# Side-chain preferences of a minibinder against a carboxyltransferase domain-containing protein

The target is a carboxyltransferase domain-containing protein from Gammaproteobacteria.

Target sequence: MSQPQPRIEVAAIDSFVLRLFERIDEANMPWLLAAEENLRAAFGAALLDLVPSYTTLLLQYDLLQLDPGEARARIAAALSDLRPKRQDGGRLHILPTWYDPRVGPDLAPLARRKQLGVAELIRRHSQREYRVFALGFSPGFAFMGLVEEALAAPRLATPRQRIAAGSVGIAERQTAVYPQASPGGWNLLGRCPVRLFDLTLDGYSLLRAGDRVRFEPIGHAEFVRLGGDDTPLEVQA

Starting minibinder sequence: GGEDLTPEDRIYAFHEILKPPRDIEDLRARVKLFVEVFPEYADFTLSDIDKMTYEELDGYFLYFHIEFGFREFI

This is the structural model for those sequences.
Amino acid sequence: MSQPQPRIEVAAIDSFVLRLFERIDEANMPWLLAAEENLRAAFGAALLDLVPSYTTLLLQYDLLQLDPGEARARIAAALSDLRPKRQDGGRLHILPTWYDPRVGPDLAPLARRKQLGVAELIRRHSQREYRVFALGFSPGFAFMGLVEEALAAPRLATPRQRIAAGSVGIAERQTAVYPQASPGGWNLLGRCPVRLFDLTLDGYSLLRAGDRVRFEPIGHAEFVRLGGDDTPLEVQA
Amino acid sequence: GGEDLTPEDRIYAFHEILKPPRDIEDLRARVKLFVEVFPEYADFTLSDIDKMTYEELDGYFLYFHIEFGFREFI
């Protein structure tokens, strides 16, 4: 866990991809958060966008304020003596989740492929604490991980045309809750009734990078009481 | 097409196309542009997009973020 040796890769005339790590690892987060903080401070008003991910940050800067050489110099300085940001625990979110074949059609098939009972799959998914690694470009959709390696599963070969809001899924070693209806290829295990995207929230998202998440299994009645839409996936238009 | 881009150019294209749209017609244009740049990620035609409602367009915009956005970063 020694200091990363960042590579600065040109993405466009006004953009760099800053590659801090080559592999996804939970240990990367303190360094990525530190890099983000330092880069925001170093660029200030010249920063147009900064998008952290699992191993990289995409930085876009204002060419009207900085030339590419000065931007590269600021990046090098900001990353030269990086100190990992102390993990102070982040906010813990308990996300109630109704694990049921009607709303999680991949629950039983995935359990069978992993040679687990459905109850054991639910237990392993829900008893693990996850971290929010990235929000990407879509506020409200938080990429969380890491899912236990034994449970990891590739995306569906053919994505579903419509996944309901609140759907809880796994893709590779990631888990997430869909904030709204969309097509998607993640393996669906259940549904969460909590609104994760809301225009009244700071950044429109309940979850932020660095936060902790745990899924809490709930029954159908509690799901409905919490305002969940229990329409089975196959019958939604 | 999009498969002719360098890895860095693909990341930049993703970033630019998937920035928040201003209105429904900008959103429709972004979905069309995504399909033109990254045809390997779409199984529908440009003419299908003309018929989409706001909910459908917004769903595909989210789909592009979720299914392909982070793959282009990682």

All structures and all changes in binding described here are computational predictions, and none has been checked by experiment.

1. Predicted affinity for the E16K variant goes down relative to the parent, the best design so far, which here is the starting sequence. Binder E16, in helix 1, hydrogen-bonds to target Q60, whereas the lysine variant cannot be placed reliably on the target. Lysine cannot accept a side-chain hydrogen bond and also reverses the charge, and either change could be responsible.

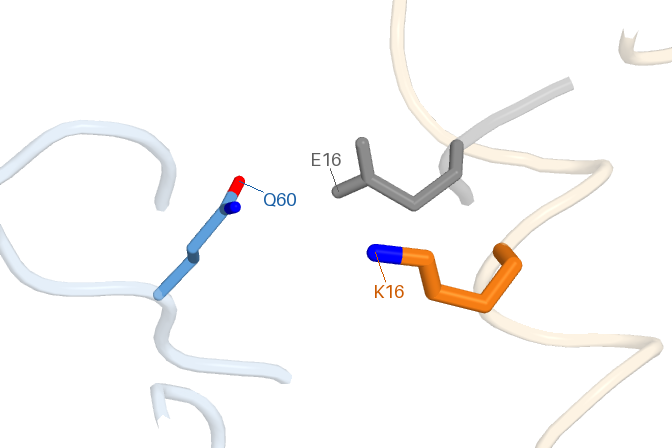
E16K beside target Q60, with the old side chain in gray, the new one in orange and the target in blue. Only one of the repeated predictions is pictured each time, with dashes for its possible hydrogen bonds; the description keeps to bonds found in a majority of the models.

2. The predicted effect of E67W on binding is detrimental. From helix 4, binder E67 forms a salt bridge with target R155, rests against target G184, and hydrogen-bonds to target W186 and the backbone of target G185. With tryptophan, no dependable binding mode emerges. A large neutral ring is probably a poor substitute for a carboxylate among these hydrogen-bond donors.

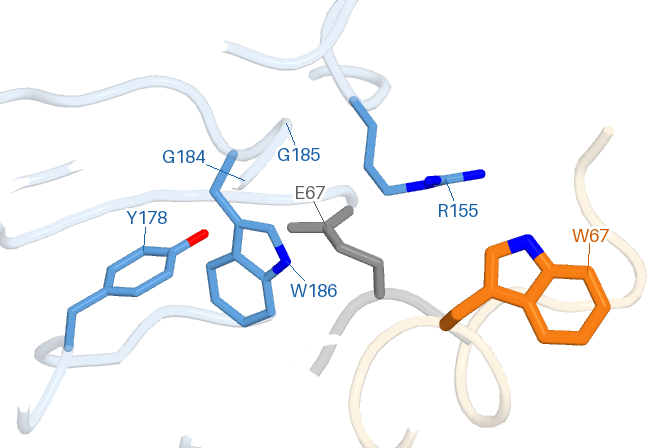
E67W overlaid on the parent's pose, with target R155, Y178, G184, G185 and W186.

3. Introducing L18F is expected to leave binding about the same, so the parent is retained. Binder L18, in helix 1, only grazes target F137, while phenylalanine packs against it. Elsewhere, binder F70 trades target F143 for target I24, binder I11 loses target L58, and binder I74 loses target Y54. The added aromatic contact may simply be offset by these losses.

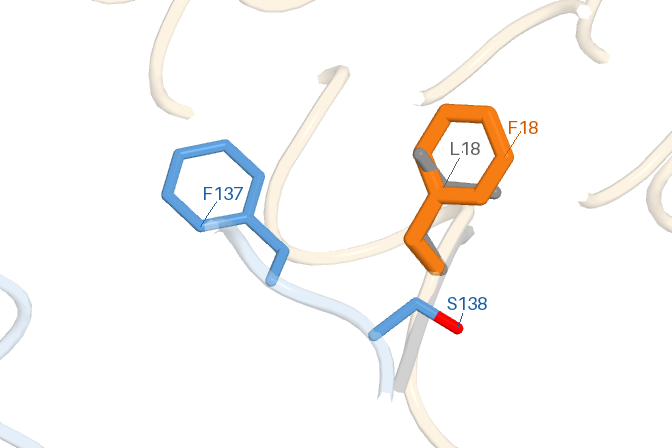
L18F with target F137 and S138.

4. According to the structural model, E8Y/E55V/Y63T/E67T decreases binding to the target. In the parent, binder E8 in helix 1 lies near the like-charged target E9. In helix 4, binder E55 and E67 form salt bridges with target R162 and R155, respectively, and binder Y63 lies against target P159, P183 and G184. The variant's placement is uncertain. Losing so much of the helix 4 surface plausibly outweighs any relief of repulsion, although no single edit can be blamed.

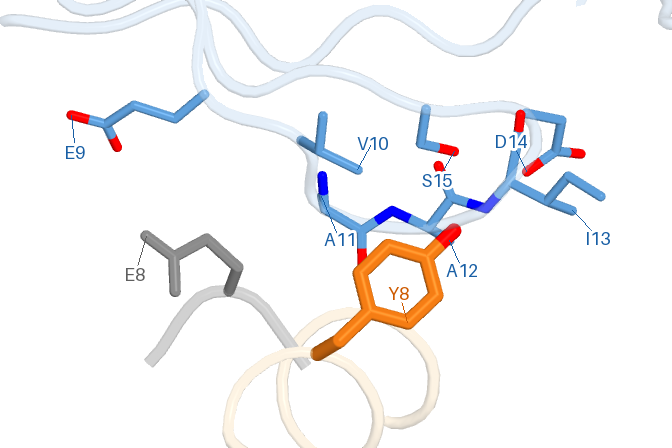
The E8Y edit overlaid on the parent's pose, with target residues E9 through S15.

5. Predicted affinity for the E67I variant falls. Isoleucine cannot reproduce the glutamate's salt bridge to target R155 or its hydrogen bonds to target G185 and W186, and the modelled complex is poorly defined. Since an aliphatic and an aromatic replacement both fare worse, the missing carboxylate is a likelier cause than the bulk of tryptophan alone.

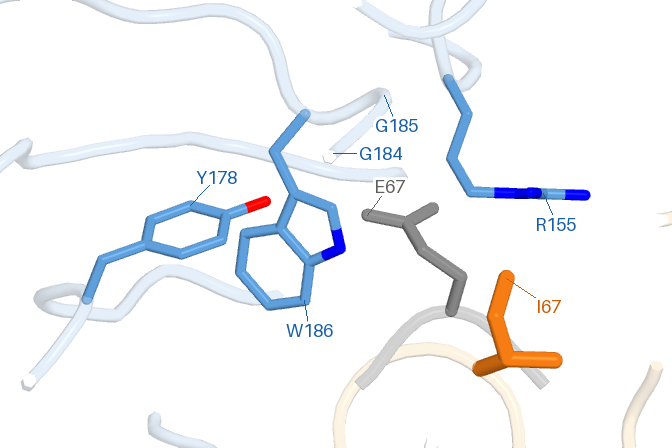
E67I overlaid on the parent's pose, with target R155, Y178, G184, G185 and W186.

6. The computed effect of Y63Q on binding is unfavorable. The binder's tyrosine covers target P159, P183 and G184, and the glutamine variant has no trustworthy pose. Proline rings and glycine backbone offer good surfaces for an aromatic ring, which a flexible polar side chain probably cannot cover as well.

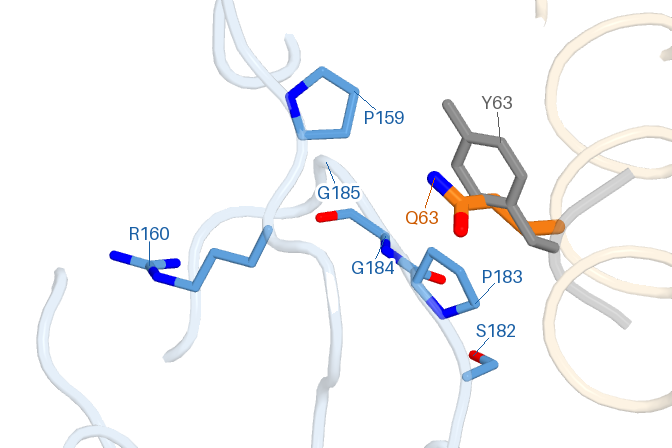
Y63Q overlaid on the parent's pose, with target P159, R160 and S182 through G185.

7. Introducing E8Y/Y12L/L62Q/H65S is predicted to lower binding. In helix 1 of the parent, E8 contacts target E9 and A11, and Y12 contacts target A12 and S15. In helix 4, binder L62 sits against target P179, Q180 and S182, while binder H65 touches target F137 and S138 and hydrogen-bonds to the backbone of the former. The variant cannot be positioned with confidence. Packing may suffer on both helices, but the contributions of the edits cannot be separated.

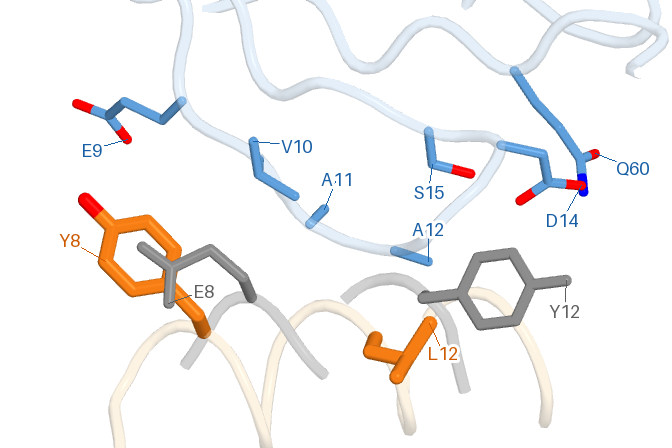
The E8Y/Y12L edits with target E9, A11, A12, S15 and Q60.

8. In the structural model, F73N leaves binding essentially unaffected, and the starting sequence remains the parent. Binder F73, in the C-terminal loop, packs against target V51, S53 and F137. Asparagine keeps only the contact with target S53 and adds a backbone hydrogen bond to it. Binder F70 also shifts from target F143 to target I24, and binder I74 loses target Y54. The ring at position 73 appears dispensable, perhaps because the backbone interaction compensates.

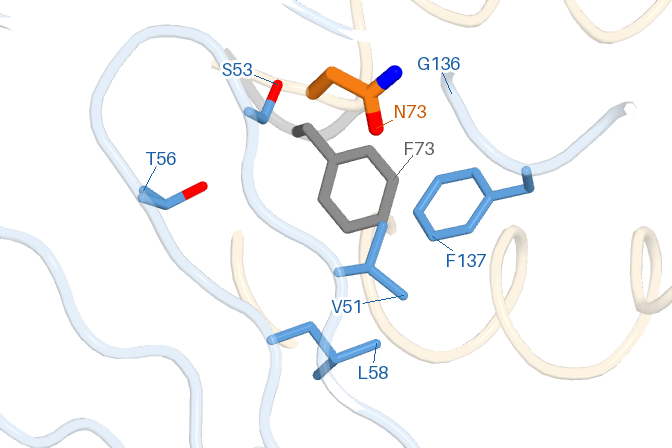
F73N with target V51, S53, T56, L58, G136 and F137.

9. Predicted affinity for the D9E variant goes up, and this design becomes the parent. Binder position 9, in helix 1, makes only glancing contact with target A11 as either aspartate or glutamate. Binder F70 moves from target F143 to target I24 and binder I74 loses target Y54, but the same shifts accompany the neutral designs 3 and 8. The contacts therefore do not explain the gain.

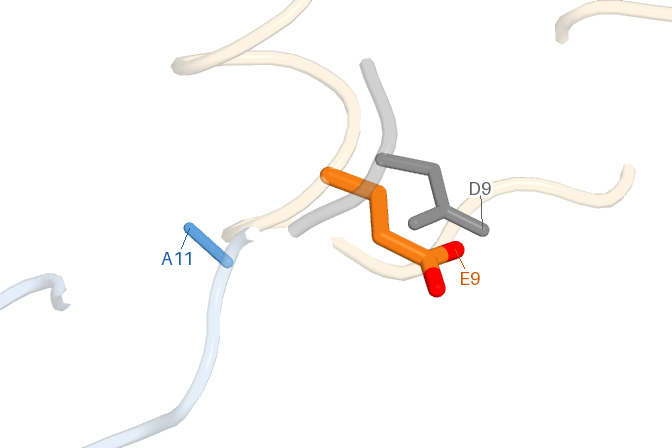
D9E beside target A11.

10. The predicted effect of H65G on binding is favorable, and the edit is carried forward with D9E. In this parent, H65 of helix 4 simply leans on target F137, whereas glycine makes a backbone hydrogen bond to target S138. New contacts join binder I11, D58 and F70 to target F137, Q180 and R155, respectively. Meanwhile, binder K19 loses its hydrogen bond to target Q60, and binder E67 lets go of target G184 and G185. Glycine usually destabilizes a helix, but here removing the side chain may let the backbone approach the target loop more closely.

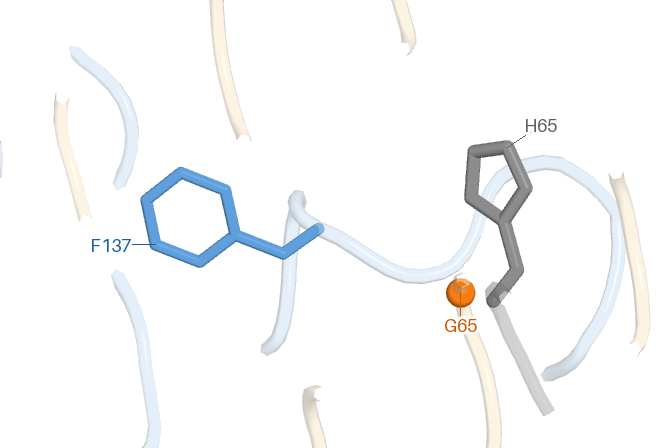
H65G beside target F137.

11. Introducing E8Q/L18F/E55I/I74Y is expected to weaken binding. Binder Q8 avoids the repulsion from target E9 but gives up a salt bridge that E8 makes with target R19 in this parent. Binder I55 likewise forfeits the salt bridge to target R162, and binder F18 finds no stable partner. At the C terminus, binder Y74 exchanges target F143 for target E172. Binder I11 and H15 also lose contact with target F137. The lost charge pairs are a plausible cause, though neither is tested alone here.

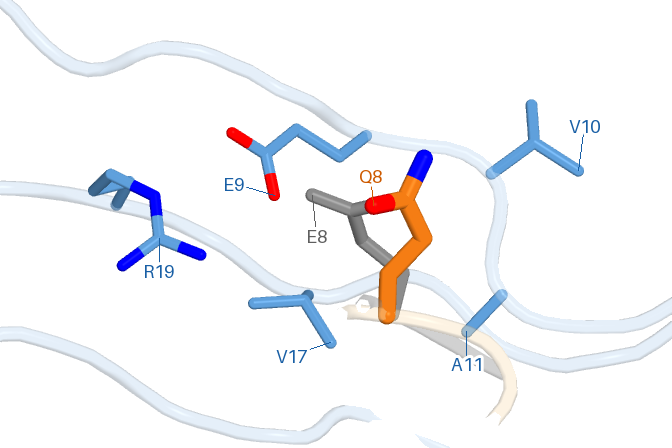
The E8Q edit with target E9, V10, A11, V17 and R19.

12. According to the structural model, K19L sharply decreases binding. Binder K19, in the loop after helix 1, only brushes target Q60 in this parent, yet the leucine variant has no well-defined pose. So slight a contact does not account for so large a drop. The loop may need a polar or charged residue at this position.

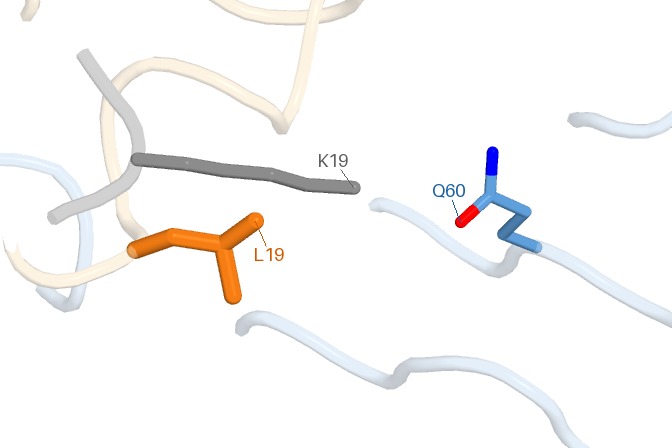
K19L overlaid on the parent's pose, with target Q60.

13. Predicted affinity for the D43I variant rises, and the edit joins the parent. Binder D43, in a loop, has no lasting contact with the target, whereas isoleucine packs against target P159 and P183. Binder F44 and F70 gain contacts with target Q161 and Q174, respectively, and binder K19 recovers its hydrogen bond to target Q60. In exchange, binder I11, Y60 and F73 lose target F137, P183 and Y54, respectively. The benefit probably comes from setting a nonpolar side chain against the same prolines that binder Y63 covers.

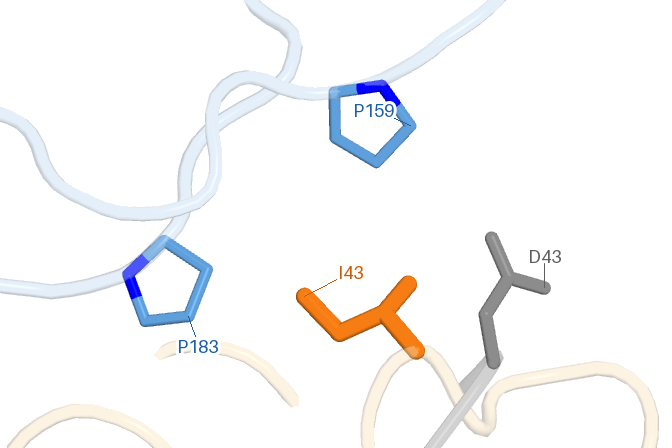
D43I with target P159 and P183, the earlier binder overlaid on the variant's pose.

14. The computed effect of E8A/F14A/F73M/I74Q on binding is favorable, and all four edits are kept. In helix 1, binder A8 still packs against target A11 and V17, shedding both the repulsion from target E9 and the salt bridge with target R19. Binder A14 preserves the contact with target F137. In the tail, binder M73 retains target F137 and a backbone hydrogen bond to target S53, without the wider packing of phenylalanine. Binder Q74 keeps target I24 and backbone hydrogen bonding to target T55, but releases target S53 and Y54. Elsewhere, binder L18 gains target F137 and binder I66 loses target W186. Contacts are mostly lost, so they do not readily explain the gain, and no edit can be credited alone.

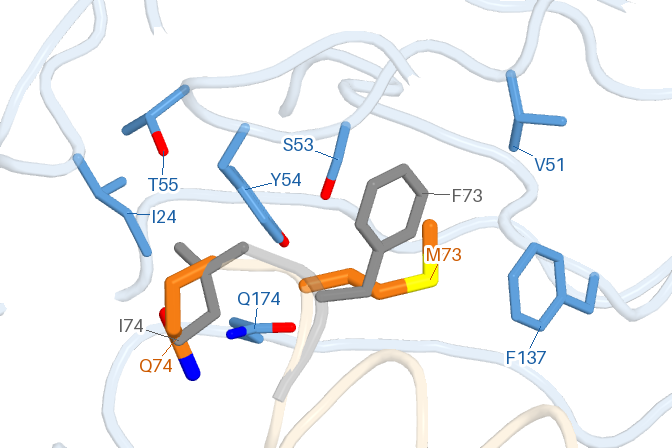
The F73M/I74Q edits with target I24, V51, S53, Y54, T55, F137 and Q174.

15. Introducing I66L is predicted to reduce binding. Both isomers pack from helix 4 against target F141 and Y178, and leucine adds a backbone hydrogen bond to target S138. Binder M73 also gains contacts with target S53 and T56. These additions give no reason for the decline, although the β-branched shape of isoleucine may fit the aromatic surface better.

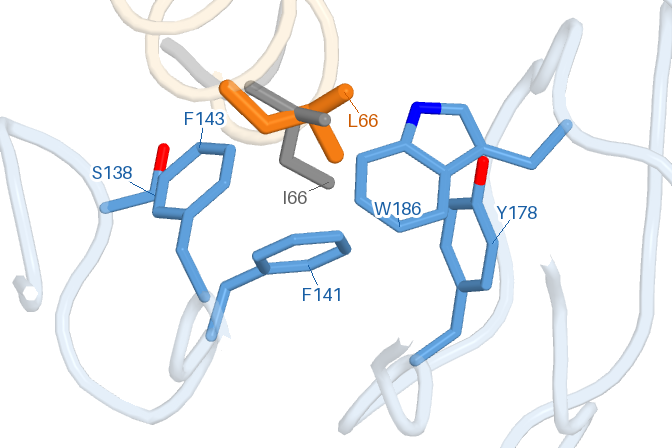
I66L with target S138, F141, F143, Y178 and W186.

16. In the structural model, K19L/D58T/L62S/I66V greatly decreases binding. Binder L19 loses the hydrogen bond to target Q60, and binder T58, in helix 4, loses the one to target Q180. Binder S62 hydrogen-bonds to target S138 but no longer covers target P179, while binder V66 trades target Y178 for target F143. New contacts from binder I43 to target Q161 and from binder Q74 to target Y54 evidently do not compensate. K19L alone causes a large predicted drop in design 12 and could explain much of this one, so the cost of the other edits is unresolved.

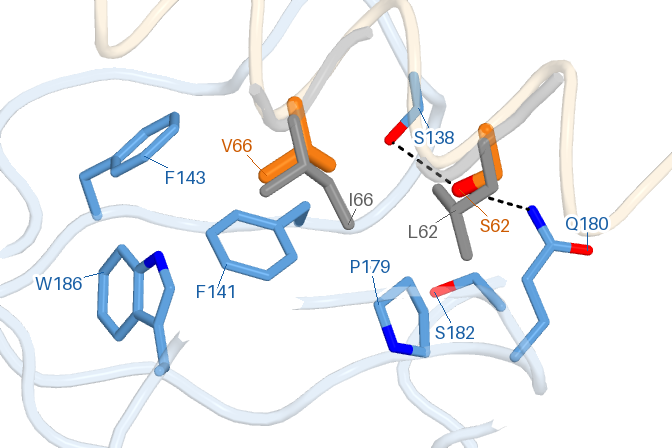
The L62S/I66V edits with target S138, F141, F143, P179, Q180, S182 and W186.

17. Predicted affinity for the A8S variant stays about the same, and the parent keeps alanine. Serine preserves the packing of helix 1 against target A11 and V17 and adds a hydrogen bond to target E9. That bond may do little more than replace interactions with water.

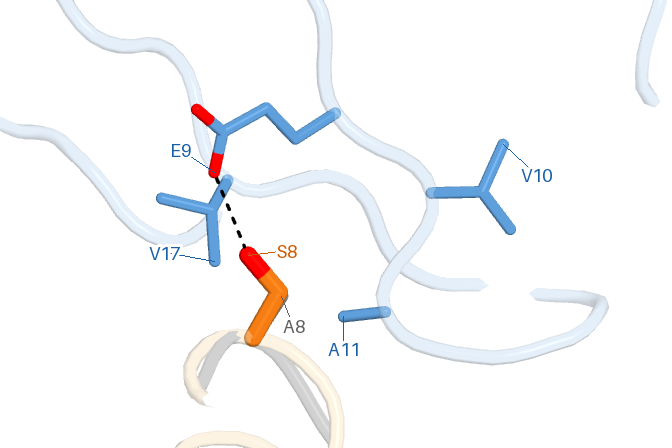
A8S with target E9, V10, A11 and V17.

The best design overall is design 14, which carries E8A/D9E/F14A/D43I/H65G/F73M/I74Q and is predicted to bind far better than the starting sequence, with a confidently modelled interface.

Final sequence: GGEDLTPAERIYAAHEILKPPRDIEDLRARVKLFVEVFPEYAIFTLSDIDKMTYEELDGYFLYFGIEFGFREMQ

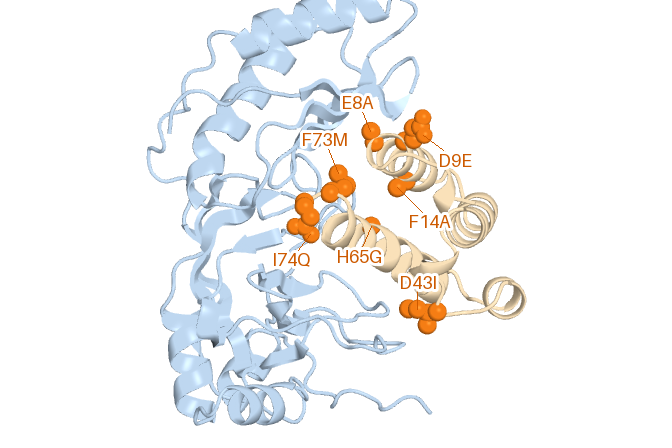
The final complex, with the target in pale blue, the binder in pale orange and the side chains that differ from the start as orange spheres.

The predictions favor a binder whose helix 4 combines charge pairing with well-fitted packing: a carboxylate at 67 for target R155, an aromatic ring at 63 for target P159 and P183, and isoleucine rather than leucine at 66 for target F141 and Y178. They also favor glycine at 65, beside target S138, and a nonpolar side chain at loop position 43 against the target prolines. Binder E55, D58, L62 and F70 extend this surface, though none is tested individually.

In and just after helix 1, binder I11, Y12 and H15 lie on the target's strands, and the predictions favor binder E16 and K19 near target Q60, along with glutamate over aspartate at binder position 9. Position 8 accepts either alanine or serine, and the tail at 73 and 74, which hydrogen-bonds through backbone, tolerates varied side chains. The edits to avoid are hydrophobic replacement of binder E67 or K19, charge reversal at 16 and loss of the ring at 63. An extra contact or hydrogen bond does not by itself ensure better predicted binding.